An aspartate sits in a loop of the target, a DUF4404 family protein, with arginines to either side along the chain. This loop and the nearby helices form most of the site for an antibody Fv. Nothing here has been assayed: the structures and all effects on binding are a model's predictions.

Target sequence: MALENLQDASETLEQAAADAEDDEIRERITTQAEQLGKLAERERGPDHGRLARHMHALQDLVDDTDGDLAAQIDDALASVRAYRETVSGV

Starting Fv: VH: QVQLQQSGPRLVRPSQTLSLTCAISGDSIGSSFIWWSWIRQSPSRGLEWLGRTLVREEQYNYYAVSVKSRITVNPDTSRNQFTLQLNSVTPEDTALYYCARDDDDDGGSSYFAYWGQGTLVTVSS VL: QSALTQPASVSGSPGQSITISCTGTSSDIGADNFVSWYQQHPDKAPKVLLYDVSKRPSGVSSRFSGSKSGNTASLTISGLQAEDQADYHCSSEAGYGTYVFGGGTKLTVL

A model of the two together, with the target as the first chain:
């Protein structure tokens, strides 16, 4: 399983949360980091619908931020996208 | 409160398509990351999950292997409803059909918390 | 296709505890903790009792508890009451967003 990509996304978001100055943005990033971290610990990875939920939330965060913080969040989004490419589609 | 109201014909002839509609009130099908399912029940097979759909910007569907070649589940965001189409039915498709909302809590679990009233569909000539 | 295996029937007396088993495979019950249980009275839609093996939705009595070991999940009903007489169904995710149900168990309260 390529669950390492989900763990990578979670770790990137933990760093982004530590760098975020806005409390609301930091809380939103932390939520995604925690949820992706839980998914990375499972024996069976998430389906396309679950991944779409997280990718939507991360894209909203990219859109609501700028500079280095937005770039960090976008890197995490890329890791989630990389994992999603390994999931069977139906 | 979320409520699911089913409609559709109760008698379908073999080889035709079974079509059912589930109308949603108290929630919006296209505005959240919630799955919507069809489940059927018969004396010989008990409860049998058939498929589910989720729609936001894109539509996602998953289907049970046993019906995957014959089933389509389609959301209709403008009417706040979703439909079941099951092609090429036989008498073995006679069952009580339910629609359901698949609740999801934090942590990624899914369970069928809200059910429609059920529609008994008979497949017979 | 892979139905989960439940006993066809169980019975108990008021005040007793009973347990209903649900056995699957390493691809469903054994793969993760996406197991749920439903109670169904005659002529009614099923009602969720437990999800994630052992979690109770709001409004479900603490008399209902669940556990899992390997490929077998269990529902325990303690302090059995007459209104517990119903059919009980287990369900599990079976891979990539698909679901399966058990064959159902008829509980008789004697």
């Amino acid at each position: 399983m390529a669950l390492e990509n989900l763990q990578d996304a979670s770790e990137t978001l933990e760093q982004a949360a530590a760098d975020a100055e806005d409390d609301e943005i930091r809380e939103r990033i932390t939520t995604q980091a925690e949820q992706l971290g839980k998914l990375a610990e499972r024996e069976r990875g998430p389906d396309h619908g679950r991944l779409a939920r997280h990718m939507h939330a991360l894209q909203d965060l990219v859109d609501d931020t700028d500079g280095d913080l937005a770039a960090q969040i976008d890197d995490a989004l890329a890791s989630v996208r990389a994992y999603r490419e390994t999931v069977s589609g139906v | 409160q979320v409520q699911l109201q089913q409609s559709g014909p109760r008698l379908v002839r073999p080889s035709q398509t079974l079509s059912l509609t589930c109308a949603i009130s108290g929630d919006s099908i296209g505005s959240s990351f919630i799955w919507w399912s069809w489940i059927r029940q018969s004396p010989s097979r008990g409860l049998e999950w058939l498929g589910r759909t989720l729609v936001r910007e894109e539509q996602y569907n998953y289907y049970a292997v046993s019906v995957k070649s014959r089933i389509t589940v389609n959301p209709d965001t403008s009417r706040n409803q979703f439909t079941l189409q099951l092609n090429s039915v036989t008498p073995e498709d006679t069952a009580l059909y339910y629609c359901a909302r698949d609740d999801d809590d934090d942590g990624g679990s899914s369970y069928f918390a809200y059910w429609g009233q059920g529609t008994l569909v008979t497949v017979s000539s | 296709q892979s139905a989960l295996t439940q006993p066809a029937s169980v019975s108990g007396s008021p005040g007793q505890s009973i347990t209903i088993s649900c056995t699957g495979t390493s691809s469903d019950i054994g793969a993760d903790n996406f197991v749920s249980w439903y109670q169904q009275h005659p002529d009614k839609a099923p009602k969720v009792l437990l999800y994630d093996v052992s979690k109770r939705p709001s409004g479900v009595s603490s008399r209902f508890s669940g556990s899992k070991s390997g490929n077998t999940a269990s529902l325990t009903i303690s302090g059995l009451q007459a209104e517990d007489q119903a059919d009980y169904h287990c369900s599990s995710e079976a891979g990539y967003g698909t679901y399966v149900f058990g064959g159902g168990t008829k509980l008789t309260v004697l």

Binder residues are marked VH or VL and numbered sequentially along each chain. Unmarked residues, such as that aspartate, Asp47, are the target's. Each variant is made from the running best, initially the starting Fv, and compared with it.

VH Ser110, in CDR-H3, has no stable contact with the target. What does VH Ser110 to Tyr do to the strength of the complex?

Prediction: It greatly strengthens the modelled complex and is carried forward. The tyrosine hydrogen-bonds to Asp47 and lies against Asp47 and Arg50, while other binder residues gain contacts with Arg42, Glu43 and Arg50. In this setting, the ring probably supplies a grip that serine is too short to provide.

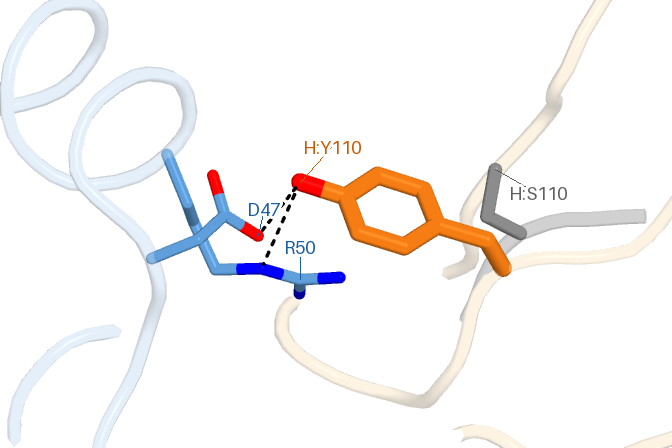
VH Ser110 to Tyr, with the old side chain gray, the new one orange, and the target's Asp47 and Arg50 blue. The close-ups each come from a single predicted structure, whose polar contacts are dashed; the text goes by what most predictions agree on, which may be fewer bonds.

VH Arg56, in CDR-H2, hydrogen-bonds to His56. How would you characterise the impact of VH Arg56 to Tyr on the bound state?

Prediction: The bound state is destabilised, so arginine stays. Tyrosine keeps the hydrogen bond and also rests against His56, but VH Asp104 loses its packing with Arg50. The local contacts do not explain the decline.

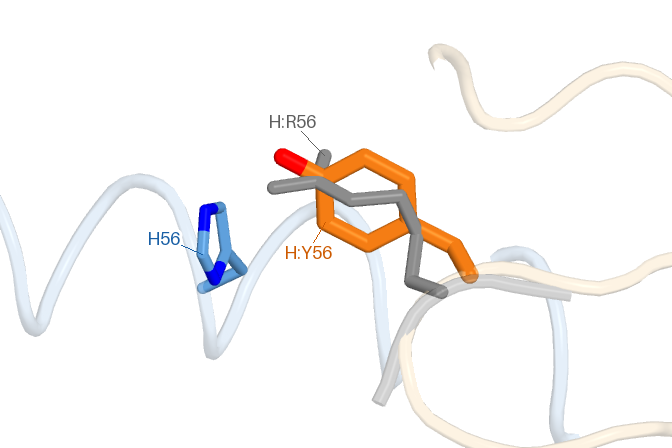
VH Arg56 to Tyr, beside the target's His56.

Could you tell me whether VH Arg56 to Asp, which reverses the charge of that same partner of His56, loses or gains affinity?

Prediction: It loses computed affinity and is set aside. Aspartate bonds to His56, touches Ala52 and forms a salt bridge with Arg84. However, VH Tyr60 loses its hydrogen bond to Arg84, and both it and VH Phe33 leave Ala52. The rearrangement may cost more than it brings.

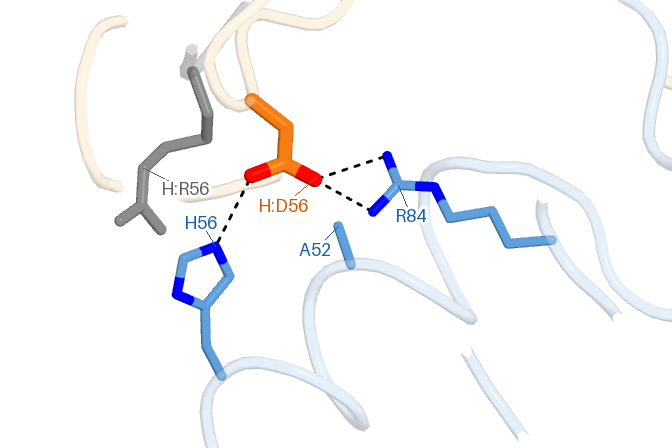
VH Arg56 to Asp with Ala52, His56 and Arg84, the old binder overlaid on the new pose.

VH Ser109, in CDR-H3, only grazes Arg42 and Arg50. What does VH Ser109 to Asn do to the complex?

Prediction: Nothing notable, and serine is retained. Asparagine adds a hydrogen bond to Arg42, perhaps worth little more than the bonds to water it replaces.

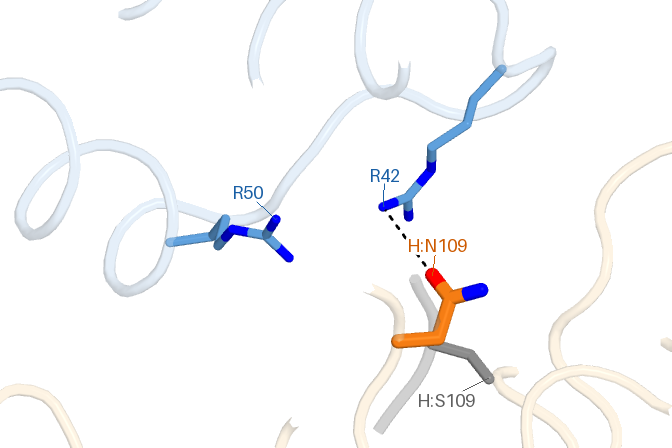
VH Ser109 to Asn, near Arg42 and Arg50.

VH Tyr60, in CDR-H2, nestles against His48, Ala52 and Arg84 and hydrogen-bonds to the last. How does VH Tyr60 to Gln affect the bound state?

Prediction: The bound state is severely destabilised, and tyrosine stays. The model cannot place this variant reliably, so its contacts are unknown. Glutamine can hydrogen-bond, but presumably cannot replace the ring's broad surface.

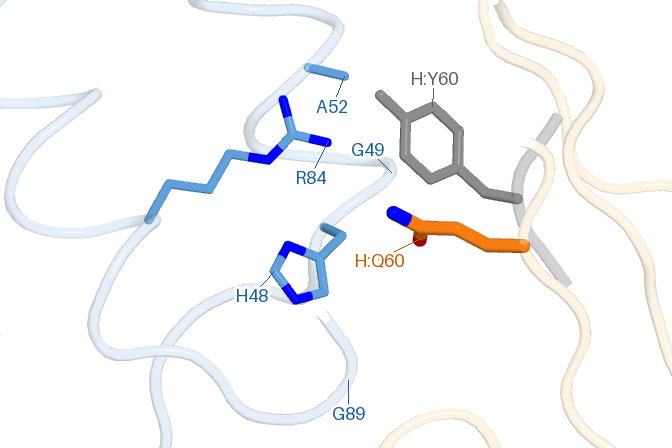
VH Tyr60 to Gln, among His48, Ala52 and Arg84.

VH Tyr110 touches Arg50 and bonds to Asp47. Does the VH Tyr110 to Leu variant lose or gain affinity relative to the running best?

Prediction: Expected affinity falls sharply, and the edit is dropped. No dependable binding arrangement emerges. Leucine's branched, nonpolar bulk may sit poorly beside two charged residues.

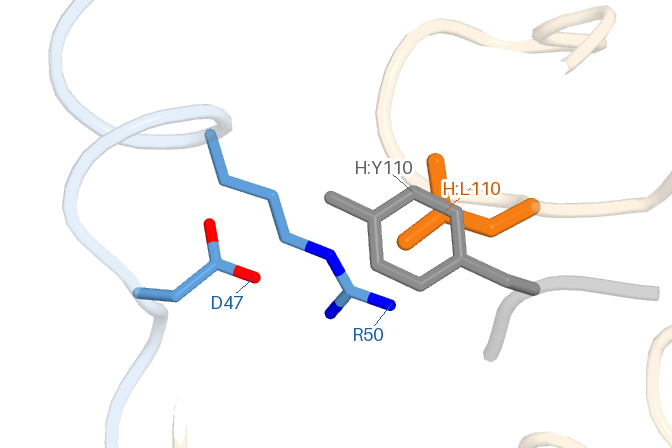
VH Tyr110 to Leu, beside Asp47 and Arg50.

VL Tyr96, in CDR-L3, leans on Arg44 in the running best. What does VL Tyr96 to Asp do to the strength of the complex?

Prediction: It weakens the modelled complex and is not kept. Despite the nearby arginine, aspartate finds no lasting partner. VL Asp32 pairs with Arg44 instead, and CDR-H3 loses contacts with Arg42 and Arg50. Packing seems more useful here than negative charge.

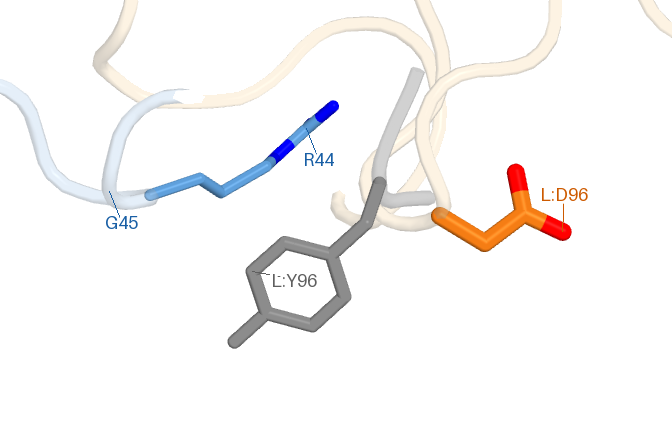
VL Tyr96 to Asp, near Arg44 and Gly45.

VL Ser27, in CDR-L1, hydrogen-bonds to Arg44 through its backbone. What is the impact of VL Ser27 to Trp on the bound state?

Prediction: The bound state is strongly destabilised, so serine remains. Tryptophan lies against Arg44, but the backbone bond disappears, as do contacts elsewhere with Arg42, Glu43 and Arg50. Its bulk probably disturbs the fit against the target loop.

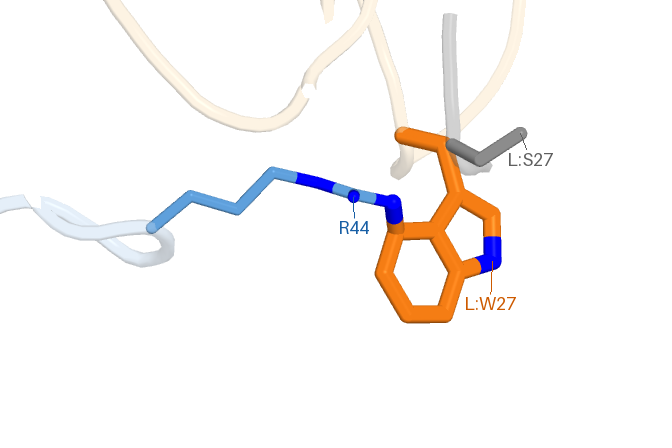
VL Ser27 to Trp, beside Arg44.

VL Asp32, also in CDR-L1, touches Arg42 and Glu43 and hydrogen-bonds to the backbone of Glu43 and Arg44. Would VL Asp32 to Tyr lose or gain affinity?

Prediction: It loses a great deal of computed affinity and is discarded. Its placement is too uncertain to read contacts from. A large ring likely cannot reproduce a small carboxylate's close bonds to the backbone.

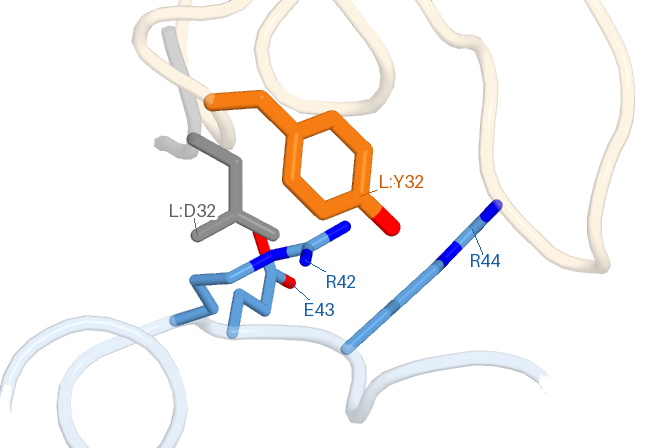
VL Asp32 to Tyr, with Arg42, Glu43 and Arg44.

Returning to VL Ser27 and its backbone bond to Arg44, what does VL Ser27 to Glu do to the complex?

Prediction: Nothing of note, and the running best stands. Glutamate preserves the backbone bond and adds a salt bridge to Arg44. The backbone bond may matter more than anything the side chain adds.

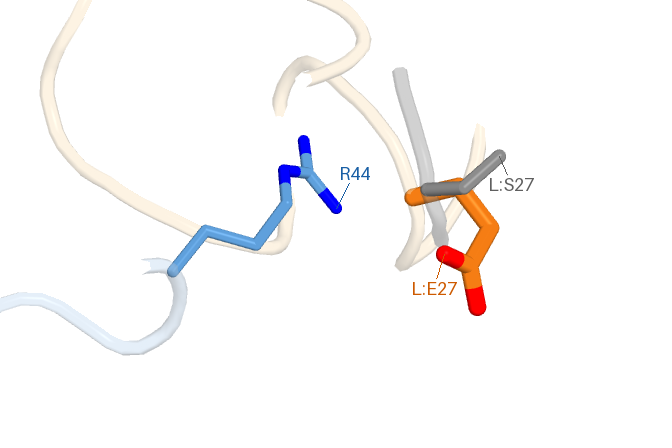
VL Ser27 to Glu, beside Arg44.

How would you characterise the impact of VH Tyr110 to Gln, which replaces the ring against Asp47 and Arg50 with a flexible amide?

Prediction: The bound state is greatly destabilised, and tyrosine is kept. Glutamine holds no steady contact, and VH Tyr60, VH Tyr62 and VH Asp104 each lose an interaction. New VL salt bridges to Arg42 and Arg44 apparently cannot offset this wider loosening.

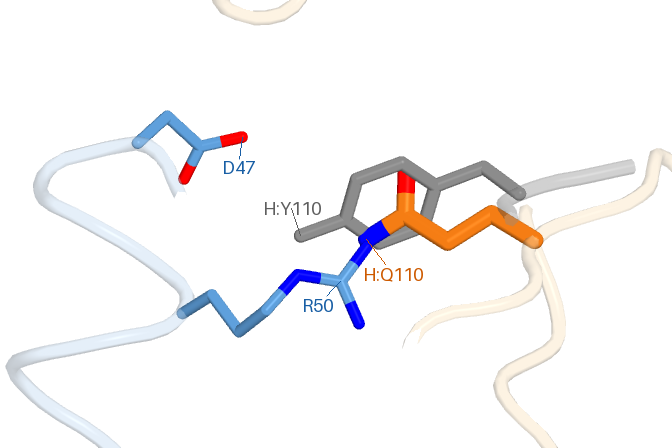
VH Tyr110 to Gln, near Asp47 and Arg50.

Could you tell me whether VL Tyr96 to Val, which puts a small nonpolar group where the ring meets Arg44, loses or gains affinity?

Prediction: It gains modelled affinity and becomes the running best. Valine fits against both Arg44 and Asp47, VH Trp35 gains a hydrogen bond to Asp47, and VL Glu93 forms a salt bridge with Arg44. A compact side chain may let the target loop settle more snugly between VH and VL.

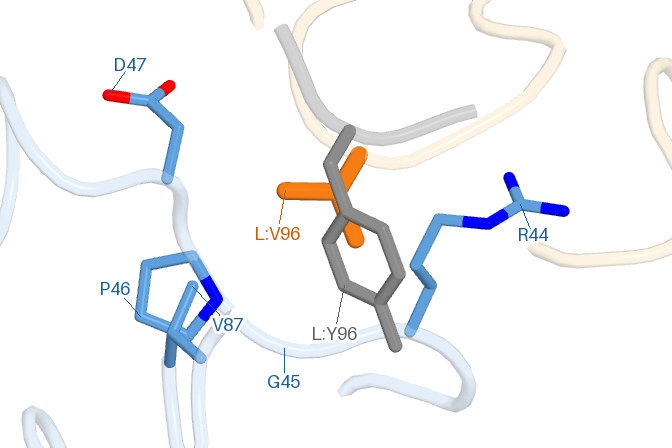
VL Tyr96 to Val, with Arg44 through Asp47 and Val87.

With VL Val96 now against Arg44 and Asp47, what does VL Val96 to Gln do to the strength of the complex?

Prediction: It weakens the computed complex, so valine stays. Glutamine merely brushes Arg44 and Ser88, and the bonds just gained by VH Trp35 and VL Glu93 vanish. As with aspartate, a polar group seems a poor substitute for nonpolar packing.

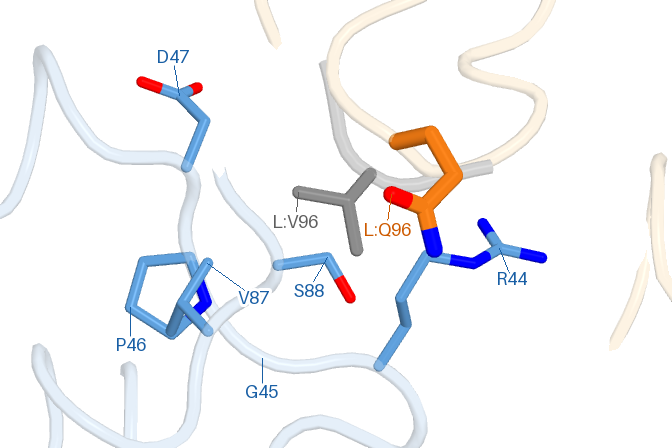
VL Val96 to Gln, near Arg44, Asp47 and Ser88.

VH Tyr110 still contacts Asp47 and Arg50. How does VH Tyr110 to Ser, restoring the starting residue, affect the bound state?

Prediction: Its stability is essentially unaltered, and tyrosine remains in the running best. Serine makes no stable contact; at Arg50, VH Asp104 loses its packing while VH Asp105 gains a backbone bond. Tyrosine's large earlier advantage thus depends on context. VL Val96, the only other difference, may now secure Asp47 well enough to make the ring dispensable.

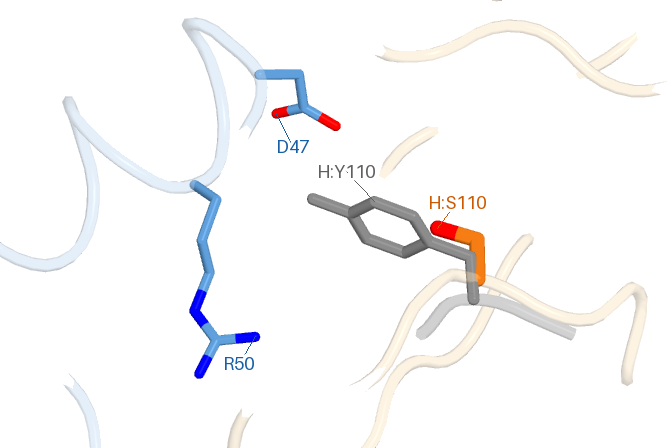
VH Tyr110 to Ser, near Asp47 and Arg50.

VH Leu54, in CDR-H2, rests on Gly49. Does the VH Leu54 to Asn variant lose or gain affinity?

Prediction: It loses expected affinity and is left behind. Asparagine scarcely reaches Gly49. VH Glu57 takes over the Arg84 salt bridge from VH Glu58, and VH Tyr60 loses its Ala52 contact and Arg84 hydrogen bond. Leucine probably covers the flat surface at glycine better.

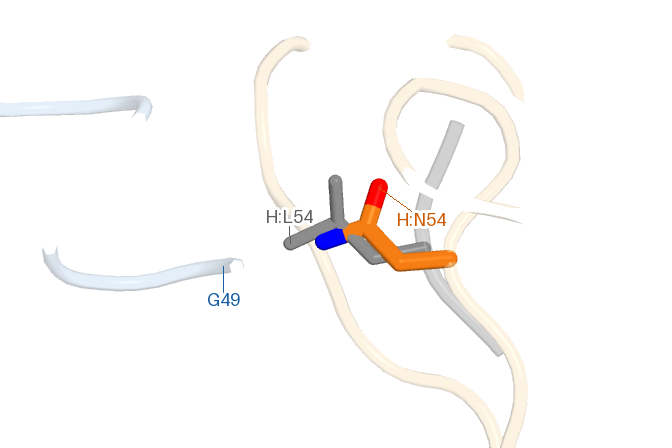
VH Leu54 to Asn, beside Gly49.

VL Glu93, in CDR-L3, forms a salt bridge with Arg44. What does VL Glu93 to Tyr do to the complex?

Prediction: It weakens the modelled complex severely, and glutamate stays. No trustworthy structure results, though lost charge pairing and added bulk are plausible causes.

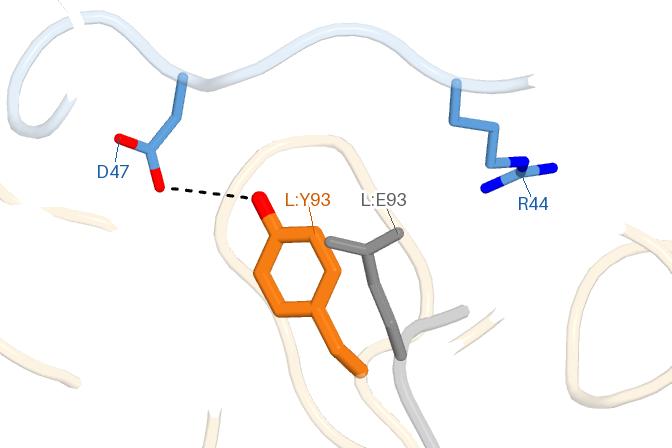
VL Glu93 to Tyr, with Arg44 and Asp47.

VH Tyr111, in CDR-H3, has no persistent target contact. How would you characterise the impact of VH Tyr111 to Trp on the bound state?

Prediction: The bound state is stabilised, and the edit is carried forward. Tryptophan has no persistent contact either. VH Asp105 gains a backbone bond to Arg50 and VH Asp106 meets Lys38, while VH Asp104 and VH Gly108 lose bonds to Arg50. The larger ring may reshape CDR-H3, but the contacts do not settle the cause.

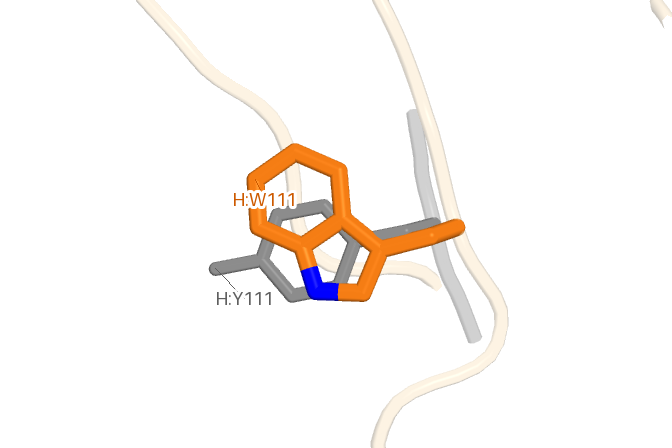
VH Tyr111 to Trp, with no target residue near enough to show.

The best design overall combines VH Ser110 to Tyr, VL Tyr96 to Val and VH Tyr111 to Trp, and is predicted to bind far better than the start.

Its sequence: VH: QVQLQQSGPRLVRPSQTLSLTCAISGDSIGSSFIWWSWIRQSPSRGLEWLGRTLVREEQYNYYAVSVKSRITVNPDTSRNQFTLQLNSVTPEDTALYYCARDDDDDGGSYWFAYWGQGTLVTVSS VL: QSALTQPASVSGSPGQSITISCTGTSSDIGADNFVSWYQQHPDKAPKVLLYDVSKRPSGVSSRFSGSKSGNTASLTISGLQAEDQADYHCSSEAGVGTYVFGGGTKLTVL

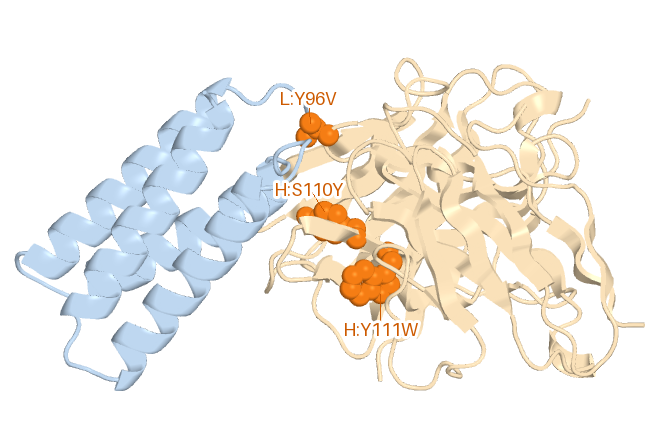
The final complex, with the target pale blue, the binder pale orange and side chains that differ from the start as orange spheres.

What does this target want from a binder?

The predictions favor a close fit around the loop from Arg42 to Asp47. That means a compact nonpolar valine at VL 96, aspartate at VL 32 for the loop's backbone, glutamate at VL 93 for Arg44, and serine or glutamate at VL 27 to preserve its backbone bond. VH Trp35 and VH Tyr110 hydrogen-bond to Asp47, although serine does about as well at VH 110 once VL Val96 is present.

Along the helices, they favor aromatic VH Tyr60, nonpolar VH Leu54, and arginine over tyrosine or aspartate at VH 56. Acidic VH residues pair with Lys38, Arg53 and Arg84, and VH Trp111 appears to help indirectly.

They disfavor large rings at VL 27, 32 and 93, leucine or glutamine at VH 110, and polar replacements for the packing residues at VH 54, VH 60 and VL 96. An extra hydrogen bond or salt bridge alone is no assurance of better predicted binding.